# Minibinder design against a DUF4174 domain-containing protein

The target is a DUF4174 domain-containing protein from Gammaproteobacteria.

Target sequence: MKSAFCLVGLSLLLAATTTTHAQTAPVCPPLPPASGLQWNELAGADYLVCKAVNAEGRQVVGVMLTTRDPAMVLARDRRAEKGQIQQEDFYWYKLDLGGREIPGMESRRVTVVELGKKRYAQLWIDGASSEELTSMQSLVQAMDLQPASLALQR

Starting minibinder sequence: RKVYLVIYGDDDDLKPALVVYEEDGEYSFEPAPVKKDEDGRYEVYSDNPLEDDDEVDVIDYSDR

Predicted complex (target, then binder):
């Protein structure tokens, strides 16, 4: 009689301790619930890729966190809007596909931001319109990348 | 389909890239790490990997 209920009682205490399990692993930052976006995540030893997919199944935002400097060279003549994320000023850039002009490029953006020592973020927006671009820029710039970036650094 | 690999970094193992897909006049892109295998073929680390019949064009900015 004592074994079944004692194990259940102990299991409840262990369940409380299991809520402290590995929450230090890098995970993509929270998305606003009203955004309708979901993350597709891909993690490796020194990177985390987060792709936000909308209700239509289209990837609209990308975030890649790395511990190594991607050495990303963005051409000054492709420079577009100013932005700020976590108090770091940056510019958004238009995509550069070897000088090709591709339809819809005016609503697409890429950038790189150094968040701190050995903490880099590459940000992408694949907008379908100027309104979607502006909306996604605001969404990305409001993200808190620090928990995921610090977890990856370890 | 046609795939453009826009490579910015010069890493021994994985290179940061923007991967641009063109099919039937439509374009999409995603961030993904890429790796060049021993045969000189690229592997895209994403849920949309390269296919054998893809036409791949590499735009390498790593050595600007």
């Amino acid at each position: 009689m004592k074994s079944a209920f004692c194990l259940v009682g102990l299991s409840l205490l262990l369940a409380a301790t299991t809520t402290t399990h590995a929450q230090t692993a890098p995970v993509c930052p929270p998305l606003p619930p009203a955004s309708g976006l979901q993350w597709n995540e891909l993690a490796g030893a020194d990177y985390l890729v987060c792709k936000a997919v909308n209700a239509e199944g289209r990837q609209v935002v990308g975030v890649m966190l790395t511990t190594r400097d991607p050495a990303m060279v963005l051409a000054r003549d492709r420079r577009a809007e100013k932005g700020q994320i976590q108090q770091e000023d940056f510019y958004w850039y238009k995509l550069d596909l070897g000088g090709r002009e591709i339809p819809g490029m005016e609503s697409r953006r890429v950038t790189v931001v150094e968040l701190g020592k050995k903490r880099y973020a590459q940000l992408w927006i694949d907008g379908a319109s100027s309104e979607e671009l502006t909306s996604m820029q605001s969404l990305v710039q409001a993200m808190d990348l620090q928990p995921a970036s610090l977890a990856l650094q370890r | 389909r046609k795939v453009y690999l826009v490579i910015y970094g010069d890493d021994d193992d994985l290179k940061p890239a923007l991967v641009v897909y063109e099919e039937d006049g439509e374009y999409s892109f995603e961030p993904a790490p890429v790796k060049k295998d021993e045969d000189g073929r690229y592997e895209v680390y994403s849920d949309n990997p390269l296919e054998d019949d893809d036409e791949v064009d590499v735009i390498d900015y790593s050595d600007r």

All structures and binding effects here are model predictions, and experiments might show something different.

## 1. Y27E and E30D

With Y27E and E30D, the binder is predicted to bind more weakly. In the starting design, strand residue Tyr27 rests against target Ile102 and Pro103 and makes a backbone hydrogen bond to Arg108, while binder Glu30 forms a salt bridge with target Lys51. The mutant cannot be placed reliably, so its contacts are unknown. The starting sequence remains the working design.

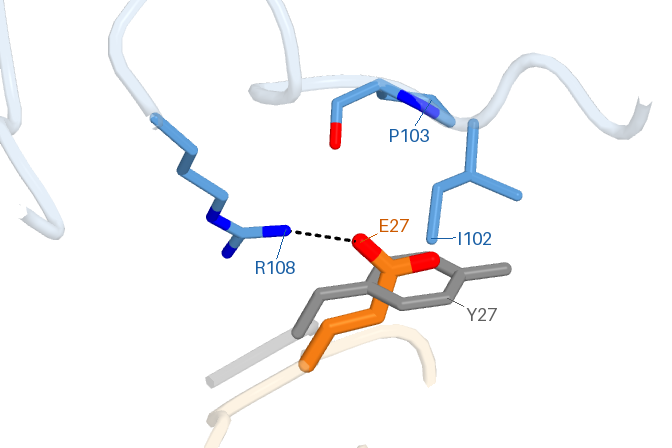
Y27E near target Ile102, Pro103 and Arg108, with the old side chain in gray, the new one in orange and target residues in blue. The close-ups each come from a single predicted structure, whose polar contacts are dashed; a bond that most other predictions lack is treated as absent in the text.

## 2. S28V

S28V leaves predicted affinity about the same. Ser28, on the same strand, only grazes target Asp126, and valine makes no lasting contact, which suggests that this side chain contributes little. Ser28 stays.

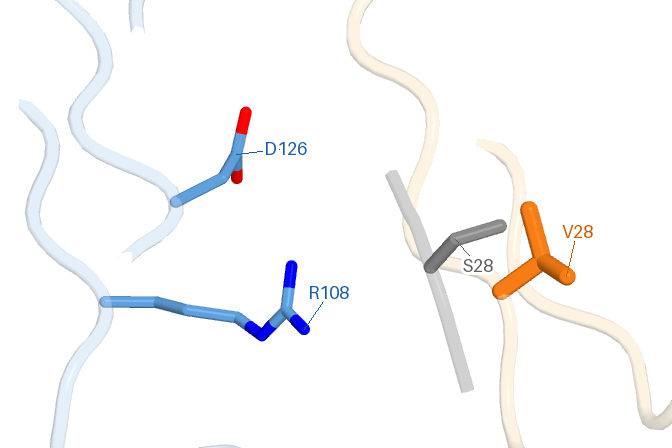
S28V with target Arg108 and Asp126.

## 3. P16I and F29I

The design carrying P16I and F29I is expected to bind about as tightly as the working design. Proline and isoleucine at strand position 16 both meet target Pro70. Binder Phe29 lies against target Leu95, Arg108, Trp124, Ile125 and Asp126. Isoleucine loses Ile125, but its backbone hydrogen-bonds to target Gln59, Trp124 and Asp126. Gains and losses may cancel, and neither mutation is kept.

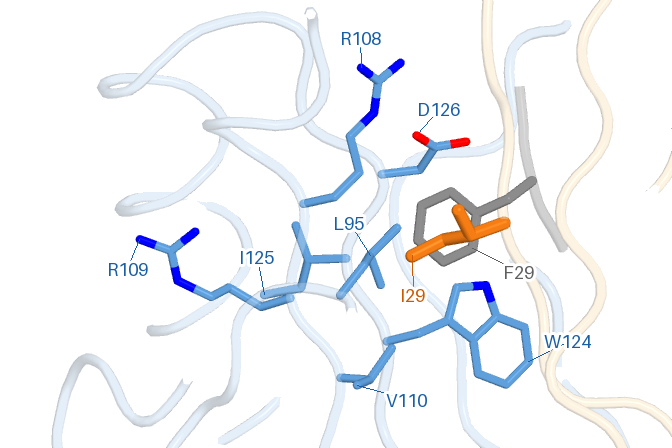
F29I among target Leu95, Arg108, Trp124, Ile125 and Asp126.

## 4. L18A and V20F

Predicted affinity is essentially unchanged by L18A with V20F, both on one binder strand. Leu18 barely reaches target Leu95, whereas alanine sits against Trp124. Phenylalanine at 20 keeps valine's contact with target Leu97 and adds Leu95 and Met105. The extra hydrophobic contact brings no net gain, and the pair is dropped.

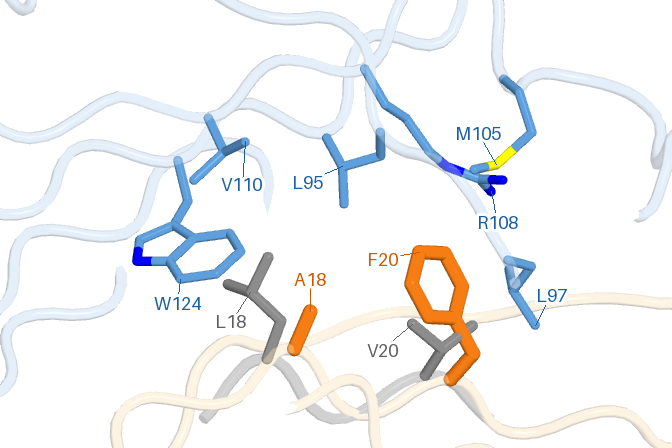
L18A and V20F near target Leu95, Leu97, Met105 and Trp124.

## 5. L14K and D57E

Together, L14K and D57E give a design that is predicted to bind more tightly. Loop residue Leu14 touches target Tyr47, while lysine has no stable partner. On a binder strand, Glu57 keeps the salt bridge that aspartate makes with target Arg100. Its longer reach may suit that pairing, or lysine may suit an exposed loop, but the effects cannot be separated. Both mutations enter the working design.

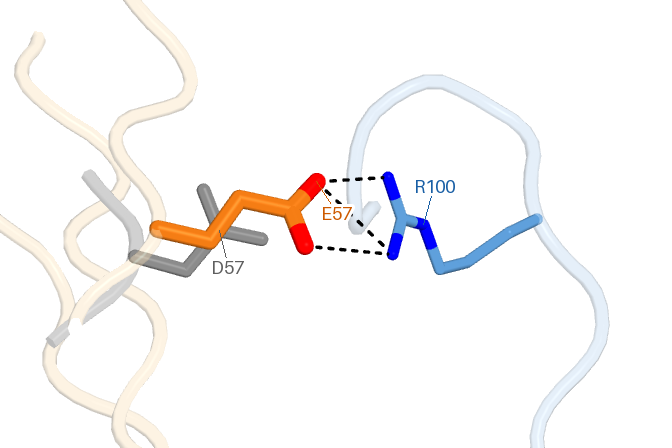
D57E beside target Arg100.

## 6. F29Q

F29Q is expected to make a weaker binder. Glutamine hydrogen-bonds to the backbone of target Ile125 and stays against Asp126, but gives up the ring's packing with Leu95, Arg108 and Trp124. A polar amide is probably a poor substitute on this largely nonpolar surface. The working design keeps Phe29.

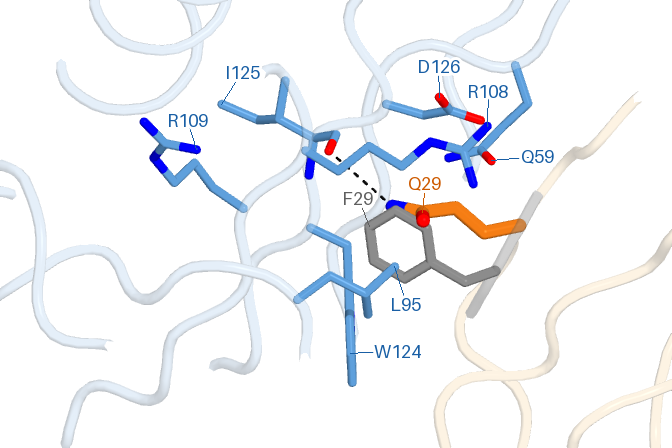
F29Q with target Leu95, Arg108, Trp124, Ile125 and Asp126.

## 7. Y4I

Predicted affinity is higher with Y4I. In the working design, Tyr4 on the first strand makes only marginal contact with target Arg100. Isoleucine settles against that arginine, and binder Lys2 is no longer close to its like charge. A branched side chain that favors strands may fit better here. Ile4 is carried forward.

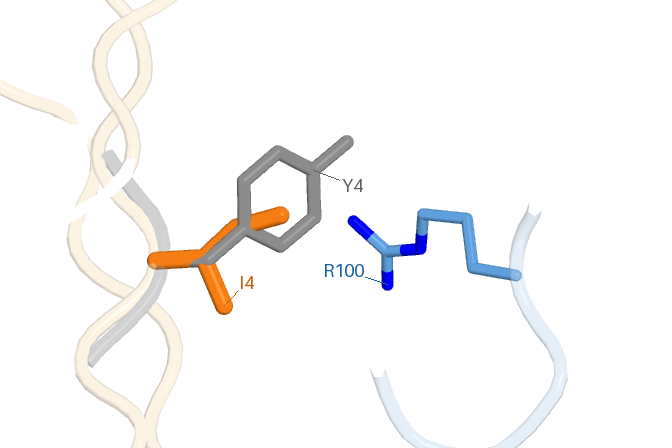
Y4I next to target Arg100.

## 8. F29I

F29I, this time alone, is predicted to bind much more weakly. Isoleucine retains only target Asp126, through packing and a backbone hydrogen bond, and loses Leu95, Arg108, Trp124 and Ile125. In design 3 it holds most of these, but that design also has P16I and lacks the mutations adopted since. Isoleucine's fit therefore seems to depend on its surroundings, and Phe29 is retained.

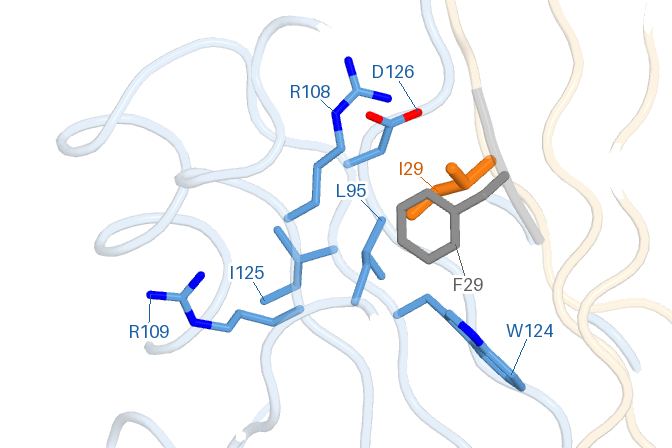
F29I facing target Leu95, Arg108, Trp124 and Asp126.

## 9. Y8G and D47E

Combining Y8G and D47E, both in loops, lowers predicted affinity. Tyr8 lies along target Met72 and Leu74, whereas glycine only skims Pro70, Ala71 and Met72. Binder Asp47 forms a salt bridge with target Lys51, but glutamate loses it and just brushes Asn40. The binder also shifts on the target. Either loss could be responsible, and neither mutation is adopted.

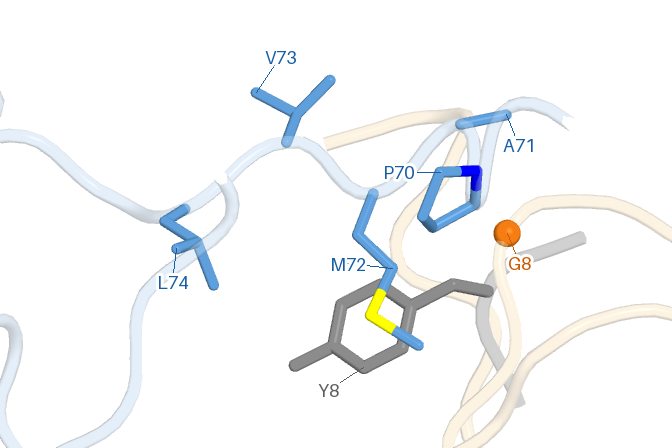
Y8G beside the target loop from Pro70 to Leu74.

## 10. F29W

With F29W, predicted affinity is far lower. Tryptophan still meets target Leu95, Arg108 and Asp126 but loses Trp124 and Ile125. Nearby, binder Tyr27 loses its backbone hydrogen bond to target Arg108, and binder Glu30 leaves target Trp124. The larger ring probably unseats this strand, so being aromatic is not enough. Phe29 stays.

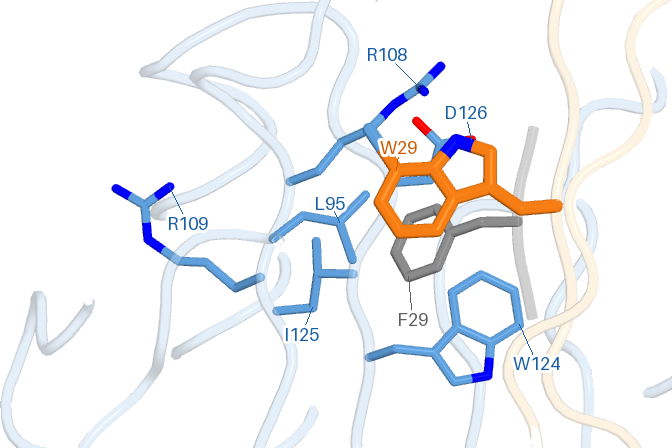
F29W among target Leu95, Arg108, Trp124, Ile125 and Asp126.

## 11. F29M and I59L

The design with F29M and I59L is expected to be a much weaker binder. Methionine reaches target Leu95, Arg108 and Trp124, but not Ile125 or Asp126. At binder strand position 59, leucine touches target Leu97 just as isoleucine does. Losing the flat ring is a plausible cause, although a cost from leucine cannot be excluded. The working design is unchanged.

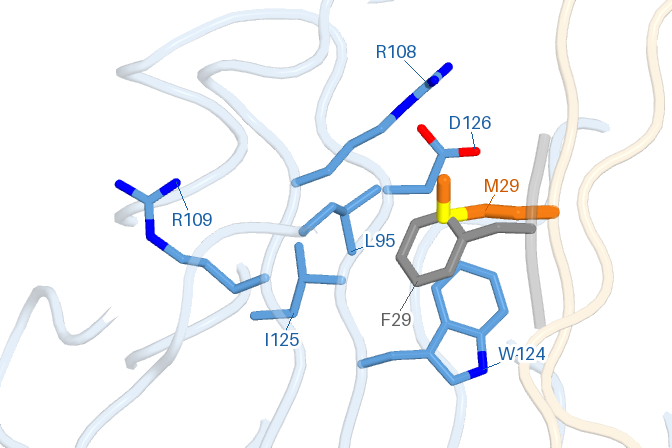
F29M near target Leu95, Arg108 and Trp124.

## 12. I59T

Predicted affinity is much lower for I59T. Threonine is branched like isoleucine but smaller and polar, and it does not hold the contact with target Leu97. The binder shifts, and its Asp11 loses a salt bridge with target Arg68. Hydrophobic packing at 59 may help to position the whole binder, and Ile59 is kept.

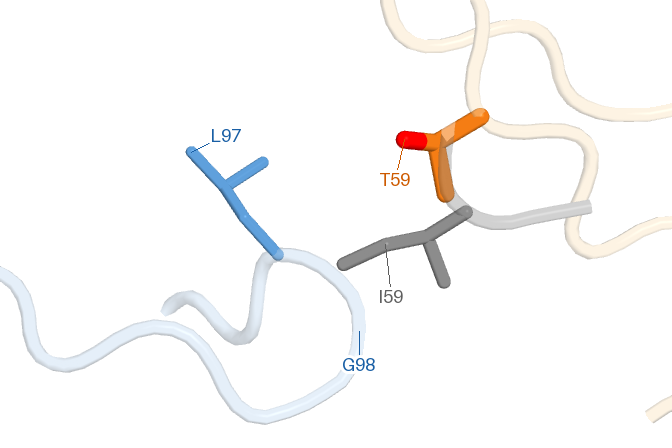
I59T with target Leu97 and Gly98.

## 13. Y27W and D47A

Y27W plus D47A is predicted to bind more weakly. Tryptophan preserves tyrosine's contacts with target Ile102 and Pro103 and the backbone hydrogen bond to Arg108. Alanine cannot form a salt bridge with target Lys51 and scarcely reaches Leu42. The missing charge is the more evident loss, though it is not tested alone here. Both mutations are discarded.

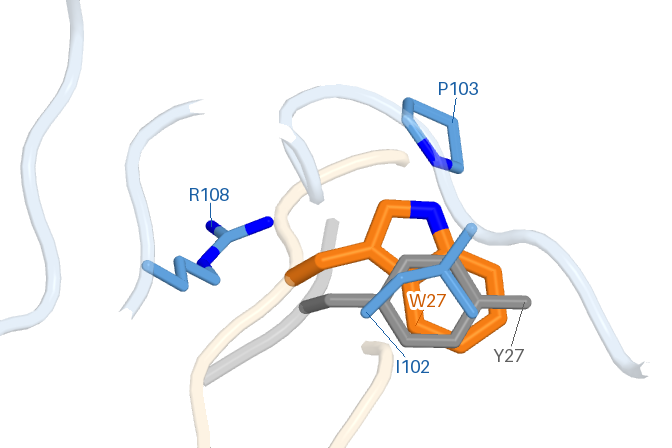
Y27W against target Ile102, Pro103 and Arg108.

## 14. D47T

D47T on its own is expected to give a far weaker binder. Threonine contacts target Leu42 and hydrogen-bonds to Lys51, in place of aspartate's salt bridge. A neutral partner apparently serves this lysine less well, although the contacts do not explain why the drop exceeds that of the design containing alanine. Asp47 remains.

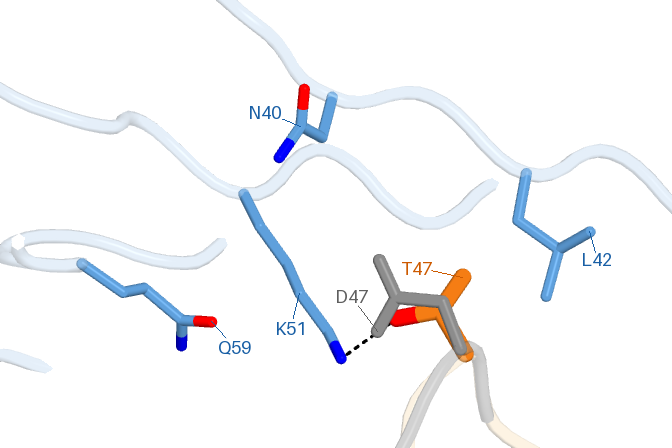
D47T near target Leu42 and Lys51.

## 15. Y27F and P31E

With Y27F and P31E, the binder is predicted to bind far more weakly. In the working design, strand residue Pro31 nestles against target Met64 and Trp124. No trustworthy binding arrangement emerges for the mutant. Putting a charge against those nonpolar residues could be costly, but removing the Tyr27 hydroxyl may also matter. Neither mutation is kept.

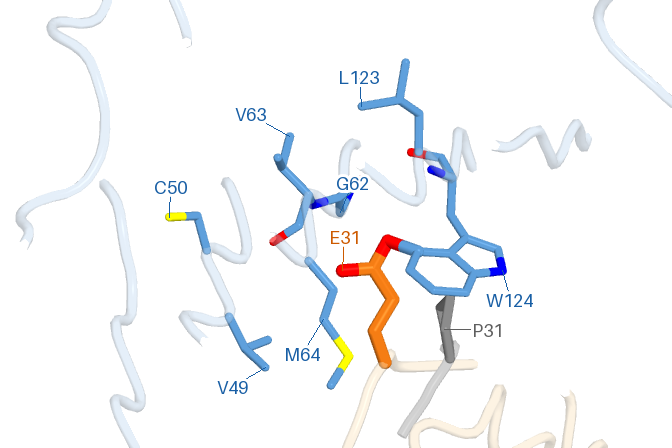
P31E near target Met64 and Trp124.

## 16. Y8W

Predicted affinity is lower with Y8W. Tyrosine contacts target Met72 and Leu74, while tryptophan lies over Ala71, Met72 and Val73. Binder Arg64 also loses its salt bridge with target Asp96. The bigger ring seems to sit differently on this target loop, and the working design retains Tyr8.

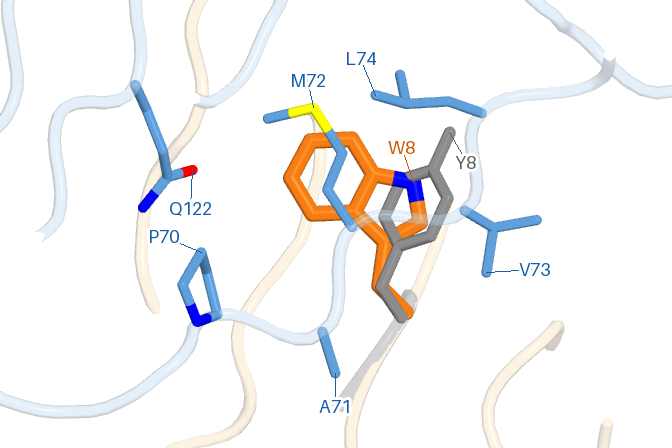
Y8W along target Ala71, Met72, Val73 and Leu74.

## 17. I59F

I59F is expected to make a much weaker binder. Despite its size, phenylalanine makes only glancing contact with target Leu97 and Arg100, and binder Ile4 comes away from Arg100. Taken with the threonine result, this suggests that shape matters here as well as hydrophobicity. Ile59 stays.

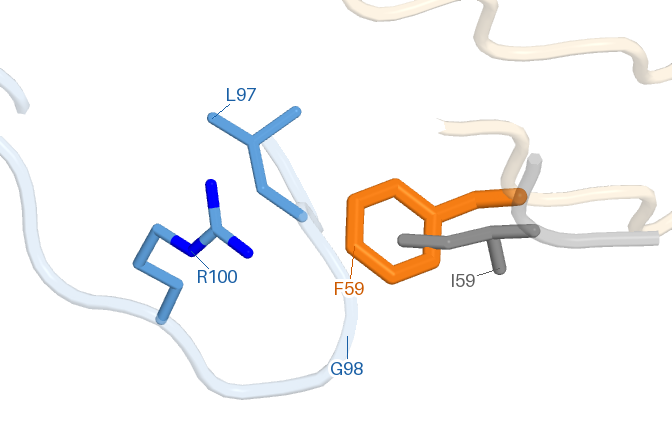
I59F beside target Leu97, Gly98 and Arg100.

## 18. Y27H and E30V

The combination of Y27H and E30V has far lower predicted affinity. Histidine keeps the contacts with target Ile102, Pro103 and Arg108. Valine touches target Lys51 and Trp124 but cannot reproduce the salt bridge between Glu30 and that lysine. The lost charge pairing may explain the drop, though the smaller, more polar ring at 27 could contribute. The pair is not carried forward.

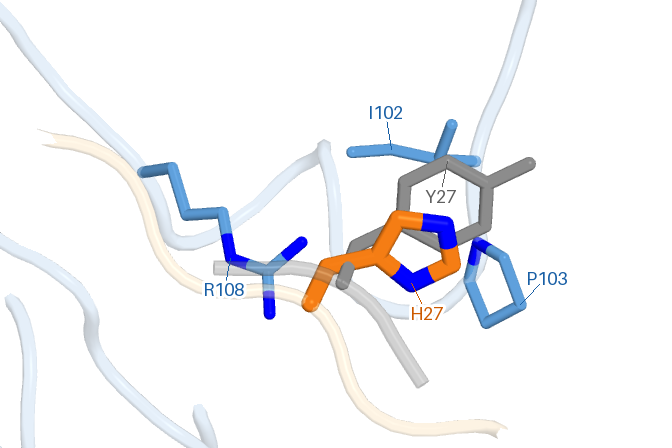
Y27H with target Ile102, Pro103 and Arg108.

## 19. Y61L

Y61L is predicted to bind more tightly. Loop residue Tyr61 hydrogen-bonds to target Asp96 and the backbone of Gly98, whereas leucine simply rests against both. Binder Val6 now reaches target Leu97, and binder Tyr8 hydrogen-bonds to the backbone of target Asp96, although Ile4 leaves target Arg100 and Lys2 moves close to it again. The smaller side chain may let the binder settle more snugly on this loop. Leu61 joins the working design.

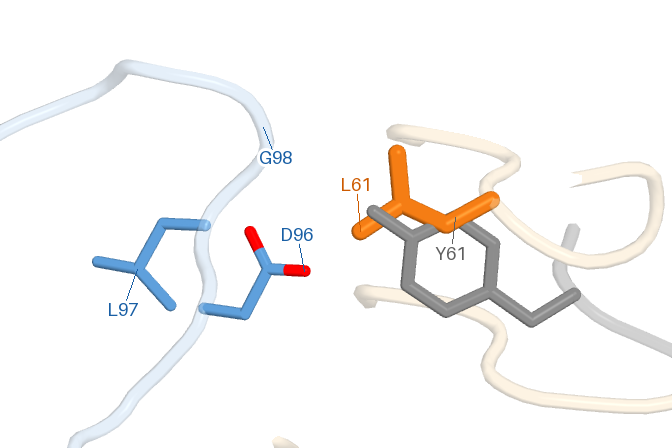
Y61L against target Asp96, Leu97 and Gly98.

## The final design

The best design overall is design 19, which carries Y4I, L14K, D57E and Y61L. It is predicted to bind much more tightly than the starting sequence, and its interface is modelled with confidence.

Final sequence: RKVILVIYGDDDDKKPALVVYEEDGEYSFEPAPVKKDEDGRYEVYSDNPLEDDDEVEVIDLSDR

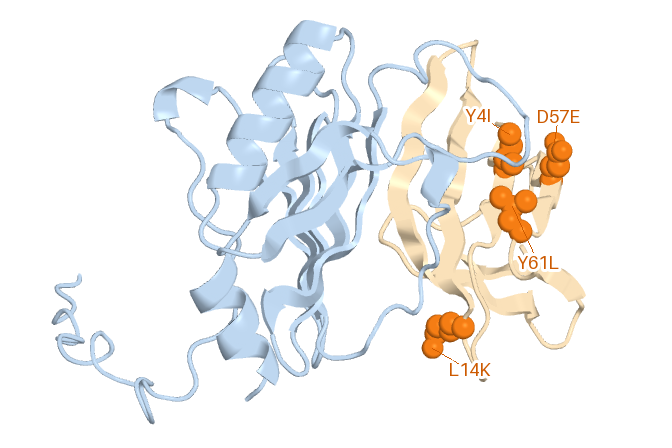
The whole final complex, with the target in pale blue, the binder in pale orange and the side chains that differ from the start as orange spheres.

## What this target wants from a binder

The predictions favor keeping the binder strand from 27 to 31 as it is. Its center is Phe29, against target Leu95, Arg108, Trp124, Ile125 and Asp126. Glutamine, isoleucine and tryptophan each lower predicted affinity when introduced alone. Tyr27 covers target Ile102 and Pro103, and Pro31 meets Trp124, but both are only changed alongside other mutations, so their exact requirements are less certain.

Acidic side chains are favored opposite the target's basic ones: binder Glu30 and Asp47 at Lys51, and binder Glu57 at Arg100. The evidence is clearest at 47, where a neutral hydrogen bond does not make up for the salt bridge.

Around target Asp96 to Arg100, the predictions favor medium-sized aliphatic residues, namely Ile4, Ile59 and Leu61, over aromatic rings. Threonine is also disfavored at 59. Tyrosine is the preferred residue among those tried at binder position 8, beside target Met72 and Leu74.

The changes to avoid are larger rings at binder positions 8 and 29, polar residues at 29 and 59, and loss of the charges facing target Lys51.